# Substitutions in a nanobody against TrbM

The nanobody in this study covered a surface of the bacterial conjugal transfer protein TrbM where a largely nonpolar stretch of helix lay among loops and acidic side chains. All structures were predicted, and every verdict on binding came from scoring those modelled interfaces rather than from measurement.

Target sequence: MKNTVITAVLLCAFAAGTAHAEEKADPNDPCVMVLCLAGKLDGSSPVECDPMYKSFMSIRKKNKHGFLPNHTADARKKKLNECPAADAGTVNKIISSFGRLKSF

Starting nanobody sequence: QVQLVESGGGLVQAGASLRLSCAASGSFADARNAIPGWYRQAPGKQRELVAAISDISPGTNYADSVKGRFTISRDRAKNMVYLQMNSLKPEDTAVYYCNFLALRKYRFSNSWGQGTQVTVSS

The predicted pose of the binder on its target:
């Protein structure tokens, strides 16, 4: 009996048709965000990623004098680094290209 | 859709080696933007990252507890991801899961294998 057997035990009633363990994409999931943004660097921007682009861009730092590009990039980098599967090189490329932007 | 089939688990003695394999099926031509990884879950613990390898830039990420002992690799031609596990310890006992977080042409997927048991006896 598997403890994370979302696939093994739970298939009894309906398992056969959808045995693959796919999960719905959460726009705030840092791993989904990394993959969508990395794809954008390569010119791949499927509409399924639009909520993830919006979620990334909604991370903004400002003070009474306006938008803070460097603080924004730091906050966005922190968010992407929450993904356990993301490597530093991938995150750094994303932040170098998009981390200081007000919008796409 | 990507299907993941894991193999290579088993019962081994401390100090031994194992090689886990993860075969990804389906259209692999669209999987150029993927972050394959191995996770594990020991009894009473949460699932944790073991190793990941990024397609987007050459890079690997390892849990501190496995650095220097485990190596993740990928064979894109065969659509395989491997975890070479050397110098195994009883603390490595867990169910190991392959994960493909992939951006395909028109959709995003987060796929998990069913898991393979690794048991390391002292």
């Amino acid at each position: 009996m598997k403890n994370t057997v979302i696939t093994a035990v739970l298939l009894c009633a309906f398992a056969a048709g959808t045995a693959h363990a796919e999960e719905k994409a959460d726009p705030n999931d840092p791993c989904v965000m990394v993959l969508c943004l990395a794809g954008k660097l390569d010119g791949s921007s499927p509409v399924e990623c639009d909520p993830m682009y919006k979620s990334f861009m909604s991370i903004r730092k400002k003070n009474k004098h306006g938008f803070l590009p460097n603080h924004t990039a730091d906050a966005r980098k922190k968010k992407l680094n929450e993904c356990p599967a993301a490597d530093a090189g991938t995150v750094n490329k994303i932040i170098s290209s998009f981390g200081r932007l007000k919008s796409f | 859709q990507v299907q993941l089939v894991e193999s290579g688990g088993g019962l081994v003695q401390a100090g031994a080696s194992l090689r886990l394999s993860c075969a990804a099926s389906g259209s692999f031509a669209d999987a150029r933007n993927a972050i394959p990884g191995w996770y594990r879950q020991a009894p009473g613990k949460q699932r944790e990252l073991v190793a990941a390898i990024s397609d987007i830039s050459p890079g690997t990420n390892y849990a501190d507890s496995v650095k220097g002992r485990f190596t993740i690799s990928r064979d894109r031609a065969k659509n395989m991801v491997y975890l070479q596990m050397n110098s195994l310890k009883p603390e490595d006992t867990a169910v190991y899961y392959c994960n493909f977080l992939a951006l395909r042409k028109y959709r995003f997927s987060n796929s998990w294998g069913q898991g393979t048991q690794v048991t390391v006896s002292s």

Numbering runs sequentially along each chain, without an antibody scheme. All three binding loops (CDRs) met target L35: CDR1 through binder I35, CDR2 through I56, and CDR3 through L103 and F108. Binder L49, A52 and N61 lay against the target loop spanning P84 to A86. Each design was compared with the parent sequence, meaning the best one found up to that point.

## Design 1: G59P

G59P in CDR2 scored below the parent sequence. Glycine had only grazed target D87, and the proline variant could not be placed with confidence. Proline restricts the backbone and may have suited this loop poorly, but no reliable contacts were available to explain the result.

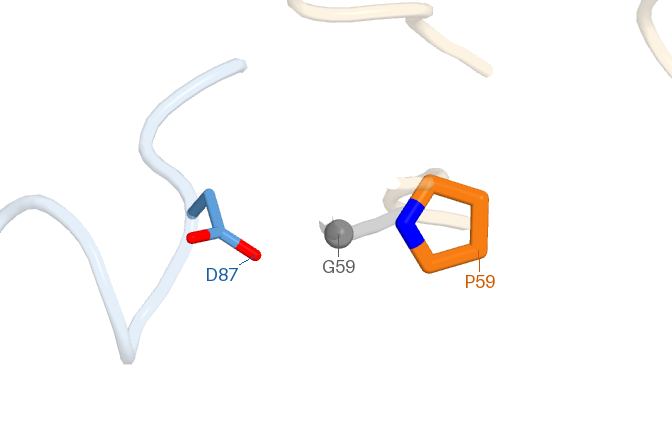
G59P beside target D87, with the old residue gray, the new one orange and the target blue. The close-ups each come from a single predicted structure, whose polar contacts are dashed; the text goes by what most predictions agree on, which may be fewer bonds.

## Design 2: G59S/S109N

G59S in CDR2 and S109N in CDR3 left predicted affinity about the same and were not kept. Marginal contacts became hydrogen bonds, from binder S59 to target D87 and from binder N109 to target E22. Such bonds replace bonds to water, which may explain the lack of net benefit.

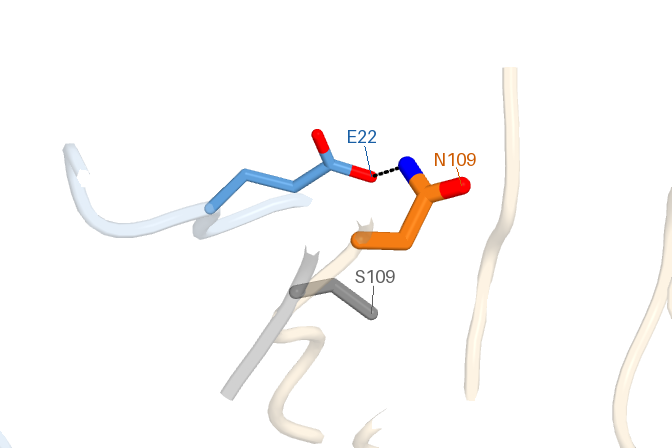
S109N beside target E22.

## Design 3: L103F

L103F in CDR3 scored about level with the parent sequence, so leucine stayed. Leucine had rested against target L35 and P46. In a shifted pose, phenylalanine met target L35, C36, E48 and C49, while binder L101 also reached target L35. The ring apparently exchanged one adequate packing arrangement for another.

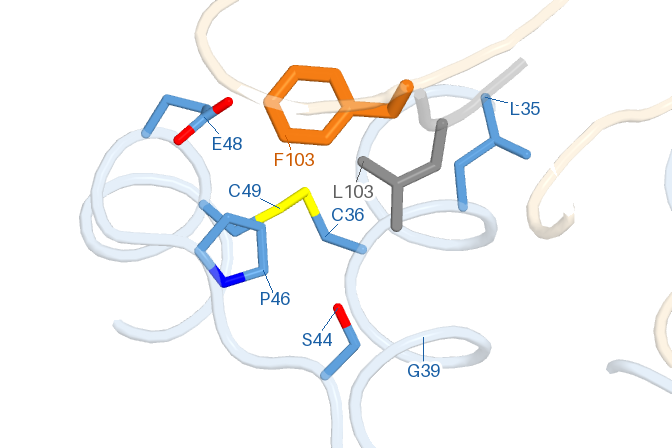
L103F among target L35, C36, P46, E48 and C49.

## Design 4: N33Y/F108Y

Predicted affinity rose with N33Y in CDR1 and F108Y in CDR3, and both entered the parent sequence. Where asparagine had only skimmed the surface, binder Y33 packed against target G39 and D42 and hydrogen-bonded to the latter. Binder Y108 kept target A25 and V32, traded L35 for E48 and M52, and formed hydrogen bonds with the A25 backbone and, through its own backbone, with E48. Binder R107 also gained a salt bridge to target E48.

Tyrosine combines a broad ring with a hydroxyl, which plausibly suited this mixed surface, although neither substitution was tested alone.

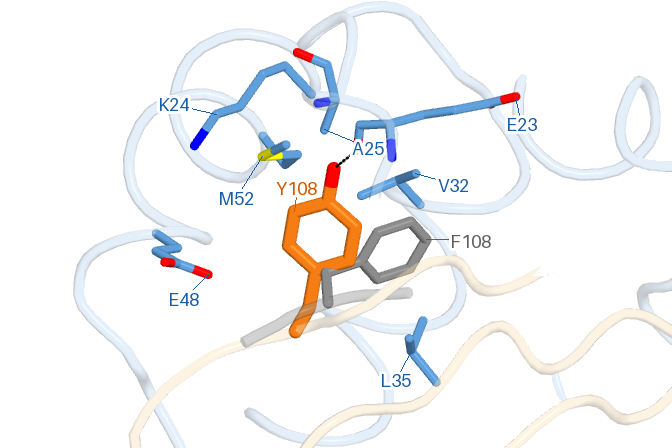
F108Y among target A25, V32, L35, E48 and M52.

## Design 5: S54L

S54L in CDR2 came out far ahead in the prediction and was carried forward. Serine had scarcely reached target D87 and T90, whereas leucine settled against target V34, A38 and T90. Covering these methyl-bearing side chains with a hydrophobic one probably supplied the gain. The pose also shifted, and binder Y33 left target D42 to pack against L35 and hydrogen-bond with S44.

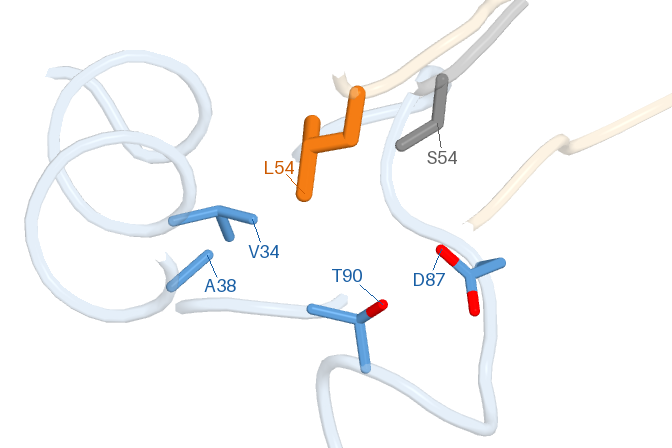
S54L with target V34, A38, D87 and T90.

## Design 6: K105Y/Y108P

The CDR3 pair K105Y/Y108P scored far below the parent sequence. Binder K105 had brushed target E48, and its replacement found no stable partner. At binder position 108, proline kept target A25 and V32 but exchanged K24 for M52. Binder Y33 also lost its packing on target L35 and C49. Proline may have distorted the loop, but its effect could not be separated from that of K105Y.

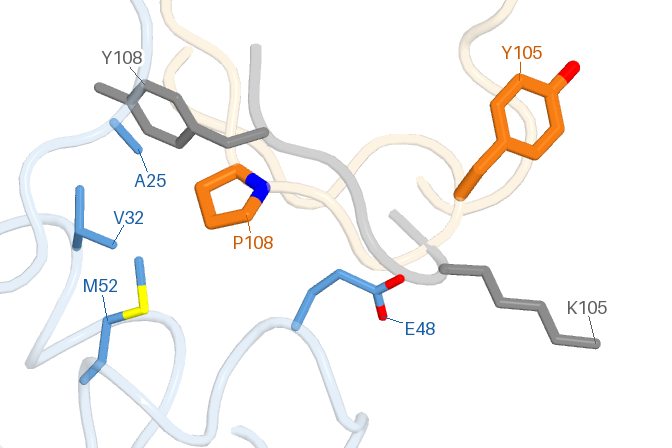
Y108P and K105Y with target A25, V32, E48 and M52, the old binder overlaid on the new pose.

## Design 7: G59T

G59T in CDR2 was superior by the score and joined the parent sequence. Threonine turned glycine's faint contacts with target D87 and T90 into hydrogen bonds, although binder Y33 lost its bond to the target S44 backbone. Serine in design 2 had bonded only to D87, in a different background. Threonine's branch may have positioned its hydroxyl to reach T90 as well.

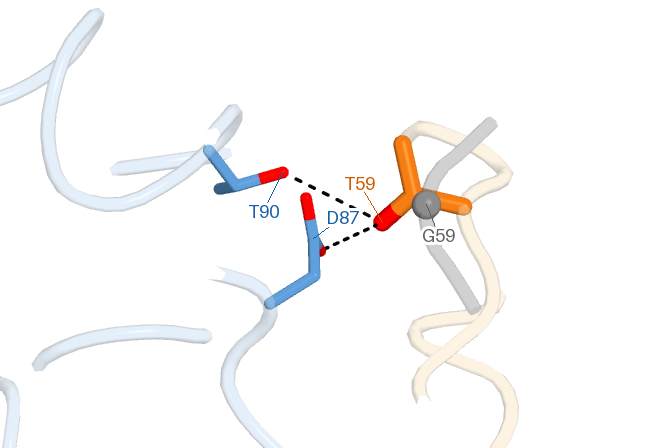
G59T beside target D87 and T90.

## Design 8: Y33I/T59H

Predicted affinity fell sharply with Y33I in CDR1 and T59H in CDR2. Isoleucine retained target L35 and P46 and added E48, but lost G39, C49 and the S44 hydrogen bond. Histidine bonded to target D42 instead of D87 and T90. As the pose moved, binder L54 came off target V34, L35 and A38. Either substitution could have caused this loss of hydrophobic packing.

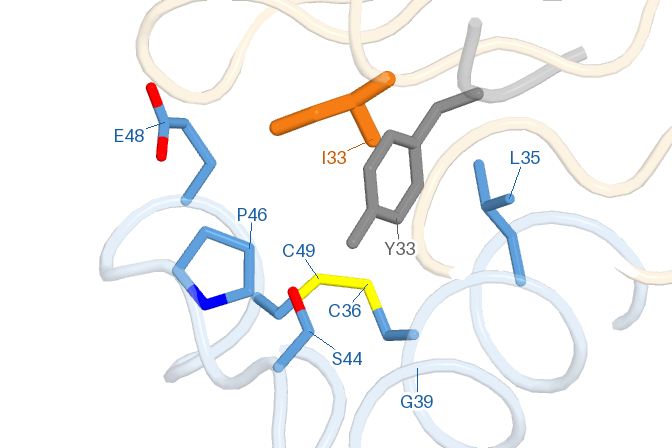
Y33I among target L35, G39, S44, P46, E48 and C49.

## Design 9: S57L

S57L in CDR2 made no clear difference to the score and was set aside. Leucine packed against target A38, D42 and T90, which serine had only approached. Binder L54 already covered target A38 and T90, and a hydrocarbon offers little to an aspartate, so the added packing may have been redundant.

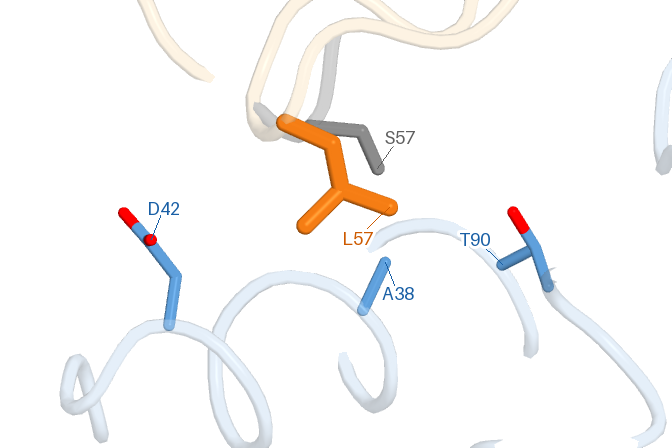
S57L with target A38, D42 and T90.

## Design 10: I35F/R107Y

With I35F in CDR1 and R107Y in CDR3, the design roughly tied the parent sequence, which was retained. Phenylalanine kept target L35 and traded C31 for V34 and A85. Arginine had lain against target E22, whereas tyrosine hydrogen-bonded to it and packed against K24. In the altered pose, binder R32 gained a salt bridge to target D42, but binder L54 lost target V34 and A38. Gains and losses seemingly cancelled.

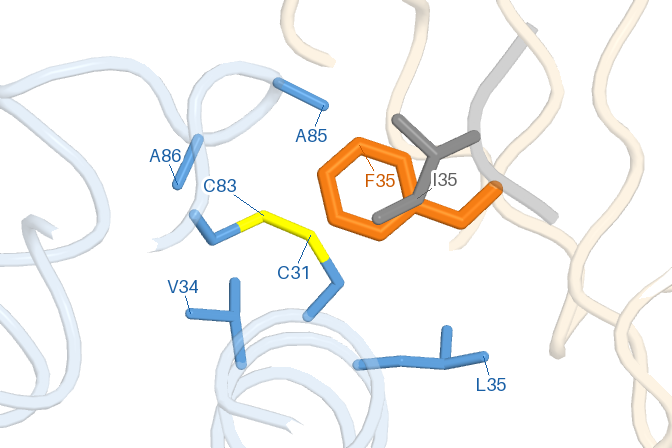
I35F among target C31, V34, L35 and A85.

## Design 11: T59V/L103P

T59V in CDR2 with L103P in CDR3 came out far behind in the prediction. Valine resembles threonine but lacks the hydroxyl, and it merely leaned on target D87, without the bonds to D87 and T90. Proline hardly reached target E48, where leucine had packed. The pose shifted, and binder L54 lost target A38. Both the missing hydroxyl and a constrained CDR3 may have contributed.

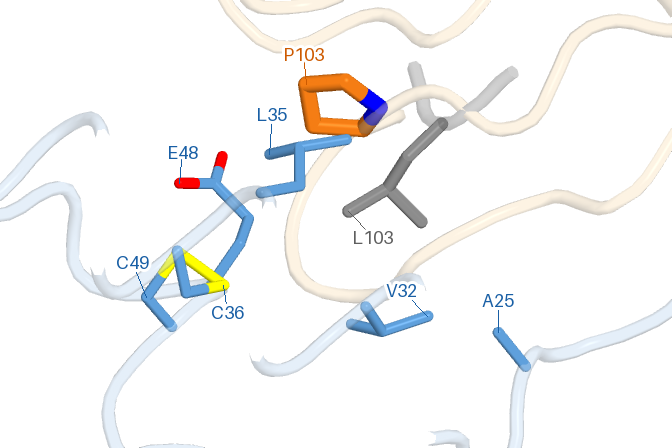
L103P with target V32, L35, C36, E48 and C49.

## Design 12: Y106G

Predicted affinity held roughly steady after Y106G in CDR3, which was not adopted. Tyrosine had packed against target V47 and E48, while glycine kept only a glancing contact with E48. Binder Q1 gained packing on target E22. Either the ring contributed little, or adjustments elsewhere compensated for its removal.

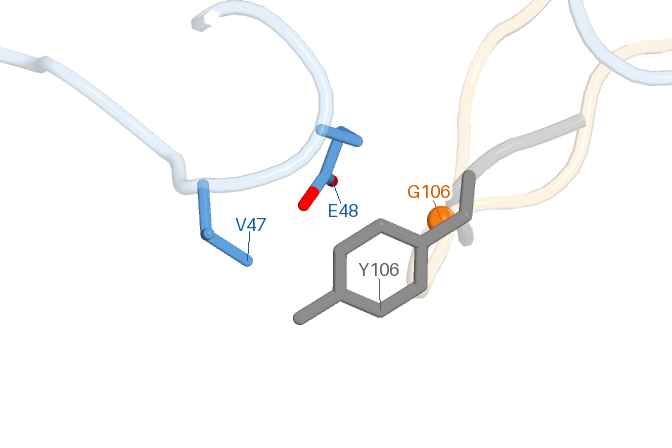
Y106G beside target V47 and E48.

## Design 13: I35Y

I35Y in CDR1 was inferior by the score. Isoleucine had sat against target C31 and L35. Tyrosine instead met target V34 and A85 and hydrogen-bonded to the backbone of A85 and A86, while binder L54 lost target V34. Phenylalanine in design 10 had kept target L35, so abandoning that nonpolar contact may have cost more than the new bonds returned, although R107Y complicated the comparison.

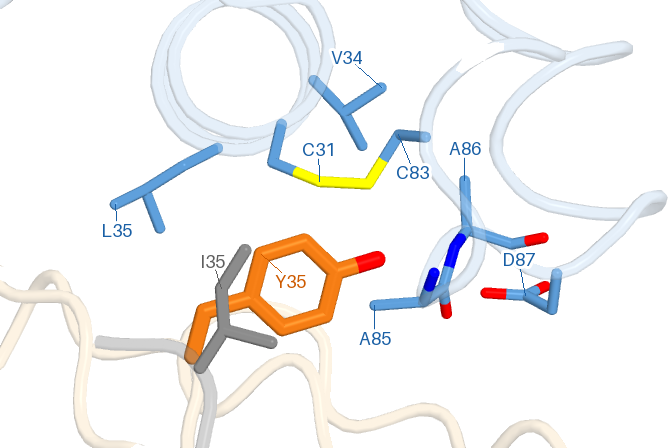
I35Y among target C31, V34, L35, A85 and A86.

## Design 14: A52V/L103F

A52V in CDR2 combined with L103F in CDR3 scored far below the parent sequence. Valine, like alanine, touched target A85. Phenylalanine kept target E48 and added A25, V32, C36 and M52. However, binder Y33, I35 and L49 lost target C49, C31 and P84, respectively, suggesting that extra bulk displaced established packing. L103F had been neutral in design 3, but the parent sequence had since changed, so A52V could not be assigned sole blame.

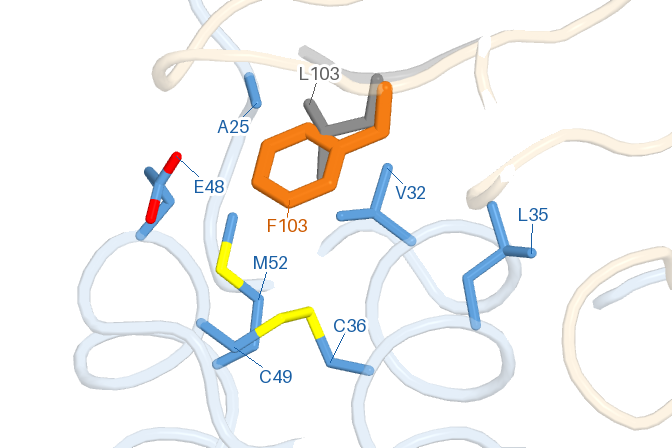
L103F with target A25, V32, C36, E48 and M52, the old binder overlaid on the new pose.

## Design 15: Y33T/I56L

Y33T in CDR1 and I56L in CDR2 brought a large fall in predicted affinity. Threonine kept target L35 and bonded to E48, but gave up G39, S44, P46 and C49. Leucine kept target L35 and G39 while exchanging A38 for P46. Binder L54 lost target A38 and T90, and binder T59 lost its bond to target D87. Together, the substitutions appeared to loosen CDR2's hold on the target.

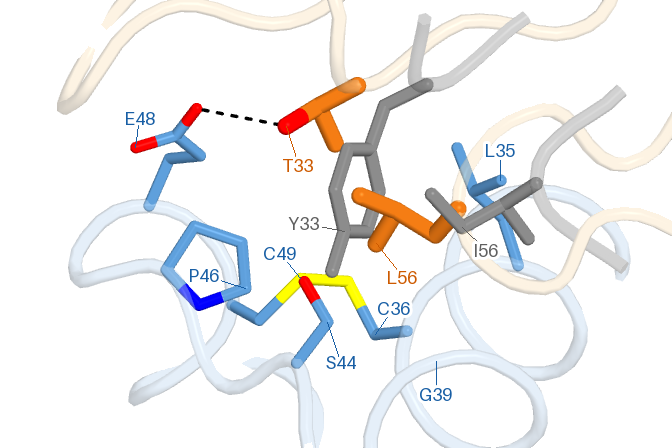
Y33T and I56L with target L35, G39, S44, P46, E48 and C49.

## Design 16: T59P

By the score, T59P in CDR2 was far inferior. Proline rested against target D87 but could not reproduce threonine's hydrogen bonds to D87 and T90. Binder N61 also lost packing on target A86, as did binder Y108 on target V32. The missing hydroxyl probably mattered, and since proline had also trailed glycine in design 1, backbone restriction may have added to the cost.

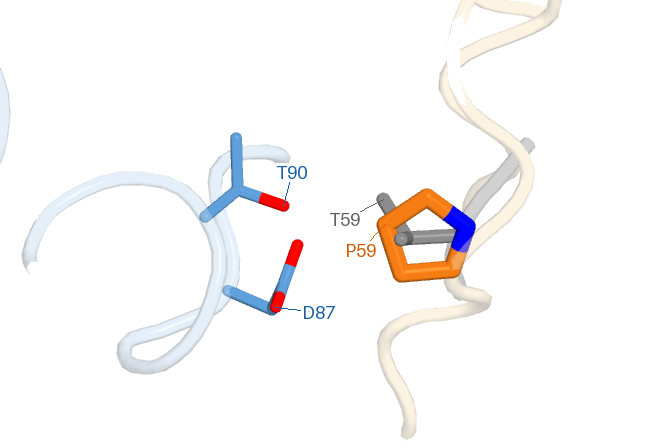
T59P beside target D87 and T90.

## Design 17: T60V

T60V in CDR2 came out about even in the prediction, leaving the parent sequence unchanged. Both threonine and valine made only slight contact with target D87. Unlike its neighbor at binder position 59, this threonine made no hydrogen bond to the target, which probably made its hydroxyl dispensable.

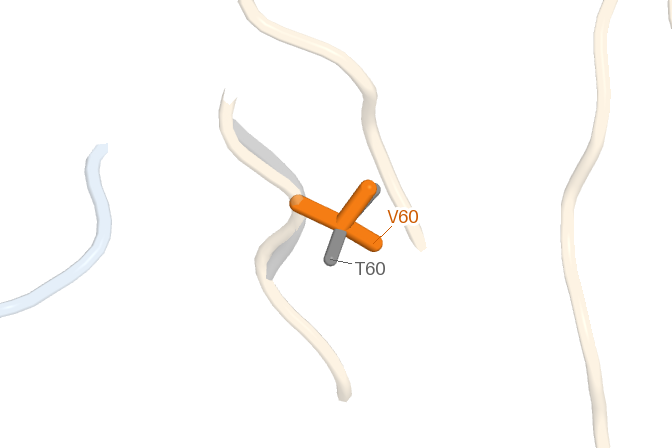
T60V, with no target residue near enough to be drawn.

## What the predictions favor

The best sequence overall was design 7, which carried N33Y/S54L/G59T/F108Y. It scored far above the starting nanobody, and its interface was predicted with confidence.

Final sequence: QVQLVESGGGLVQAGASLRLSCAASGSFADARYAIPGWYRQAPGKQRELVAAILDISPTTNYADSVKGRFTISRDRAKNMVYLQMNSLKPEDTAVYYCNFLALRKYRYSNSWGQGTQVTVSS

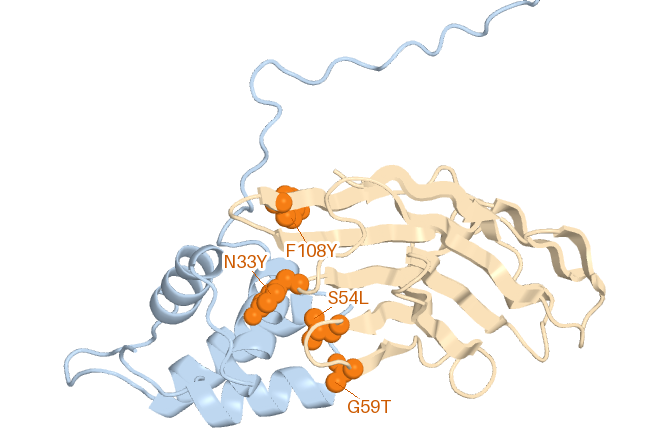
The final complex, with TrbM pale blue, the nanobody pale orange and side chains that differ from the start as orange spheres.

The predictions favor an aliphatic center over target C31, V34, L35 and A38, supplied by binder I35, L54 and I56. Leucine at position 54 gave the clearest single gain. Around that center, they favor well-placed hydroxyls: binder T59 bonding to target D87 and T90, and binder Y33 spanning target L35, G39, P46 and C49 while bonding to S44. Binder Y108 covers target E23, A25 and V32, although its benefit was seen only together with Y33. Binder L49, A52 and N61 hold the target loop around A85.

The predictions argue against proline at binder position 59 and tyrosine at 35. Paired substitutions also suggest avoiding smaller residues at 33, proline at 103 or 108, and added bulk at 52 and 103 together. Extra contacts alone often brought no predicted gain, so the favored binder fills unused surface while preserving the contacts of its Y33, L54 and T59.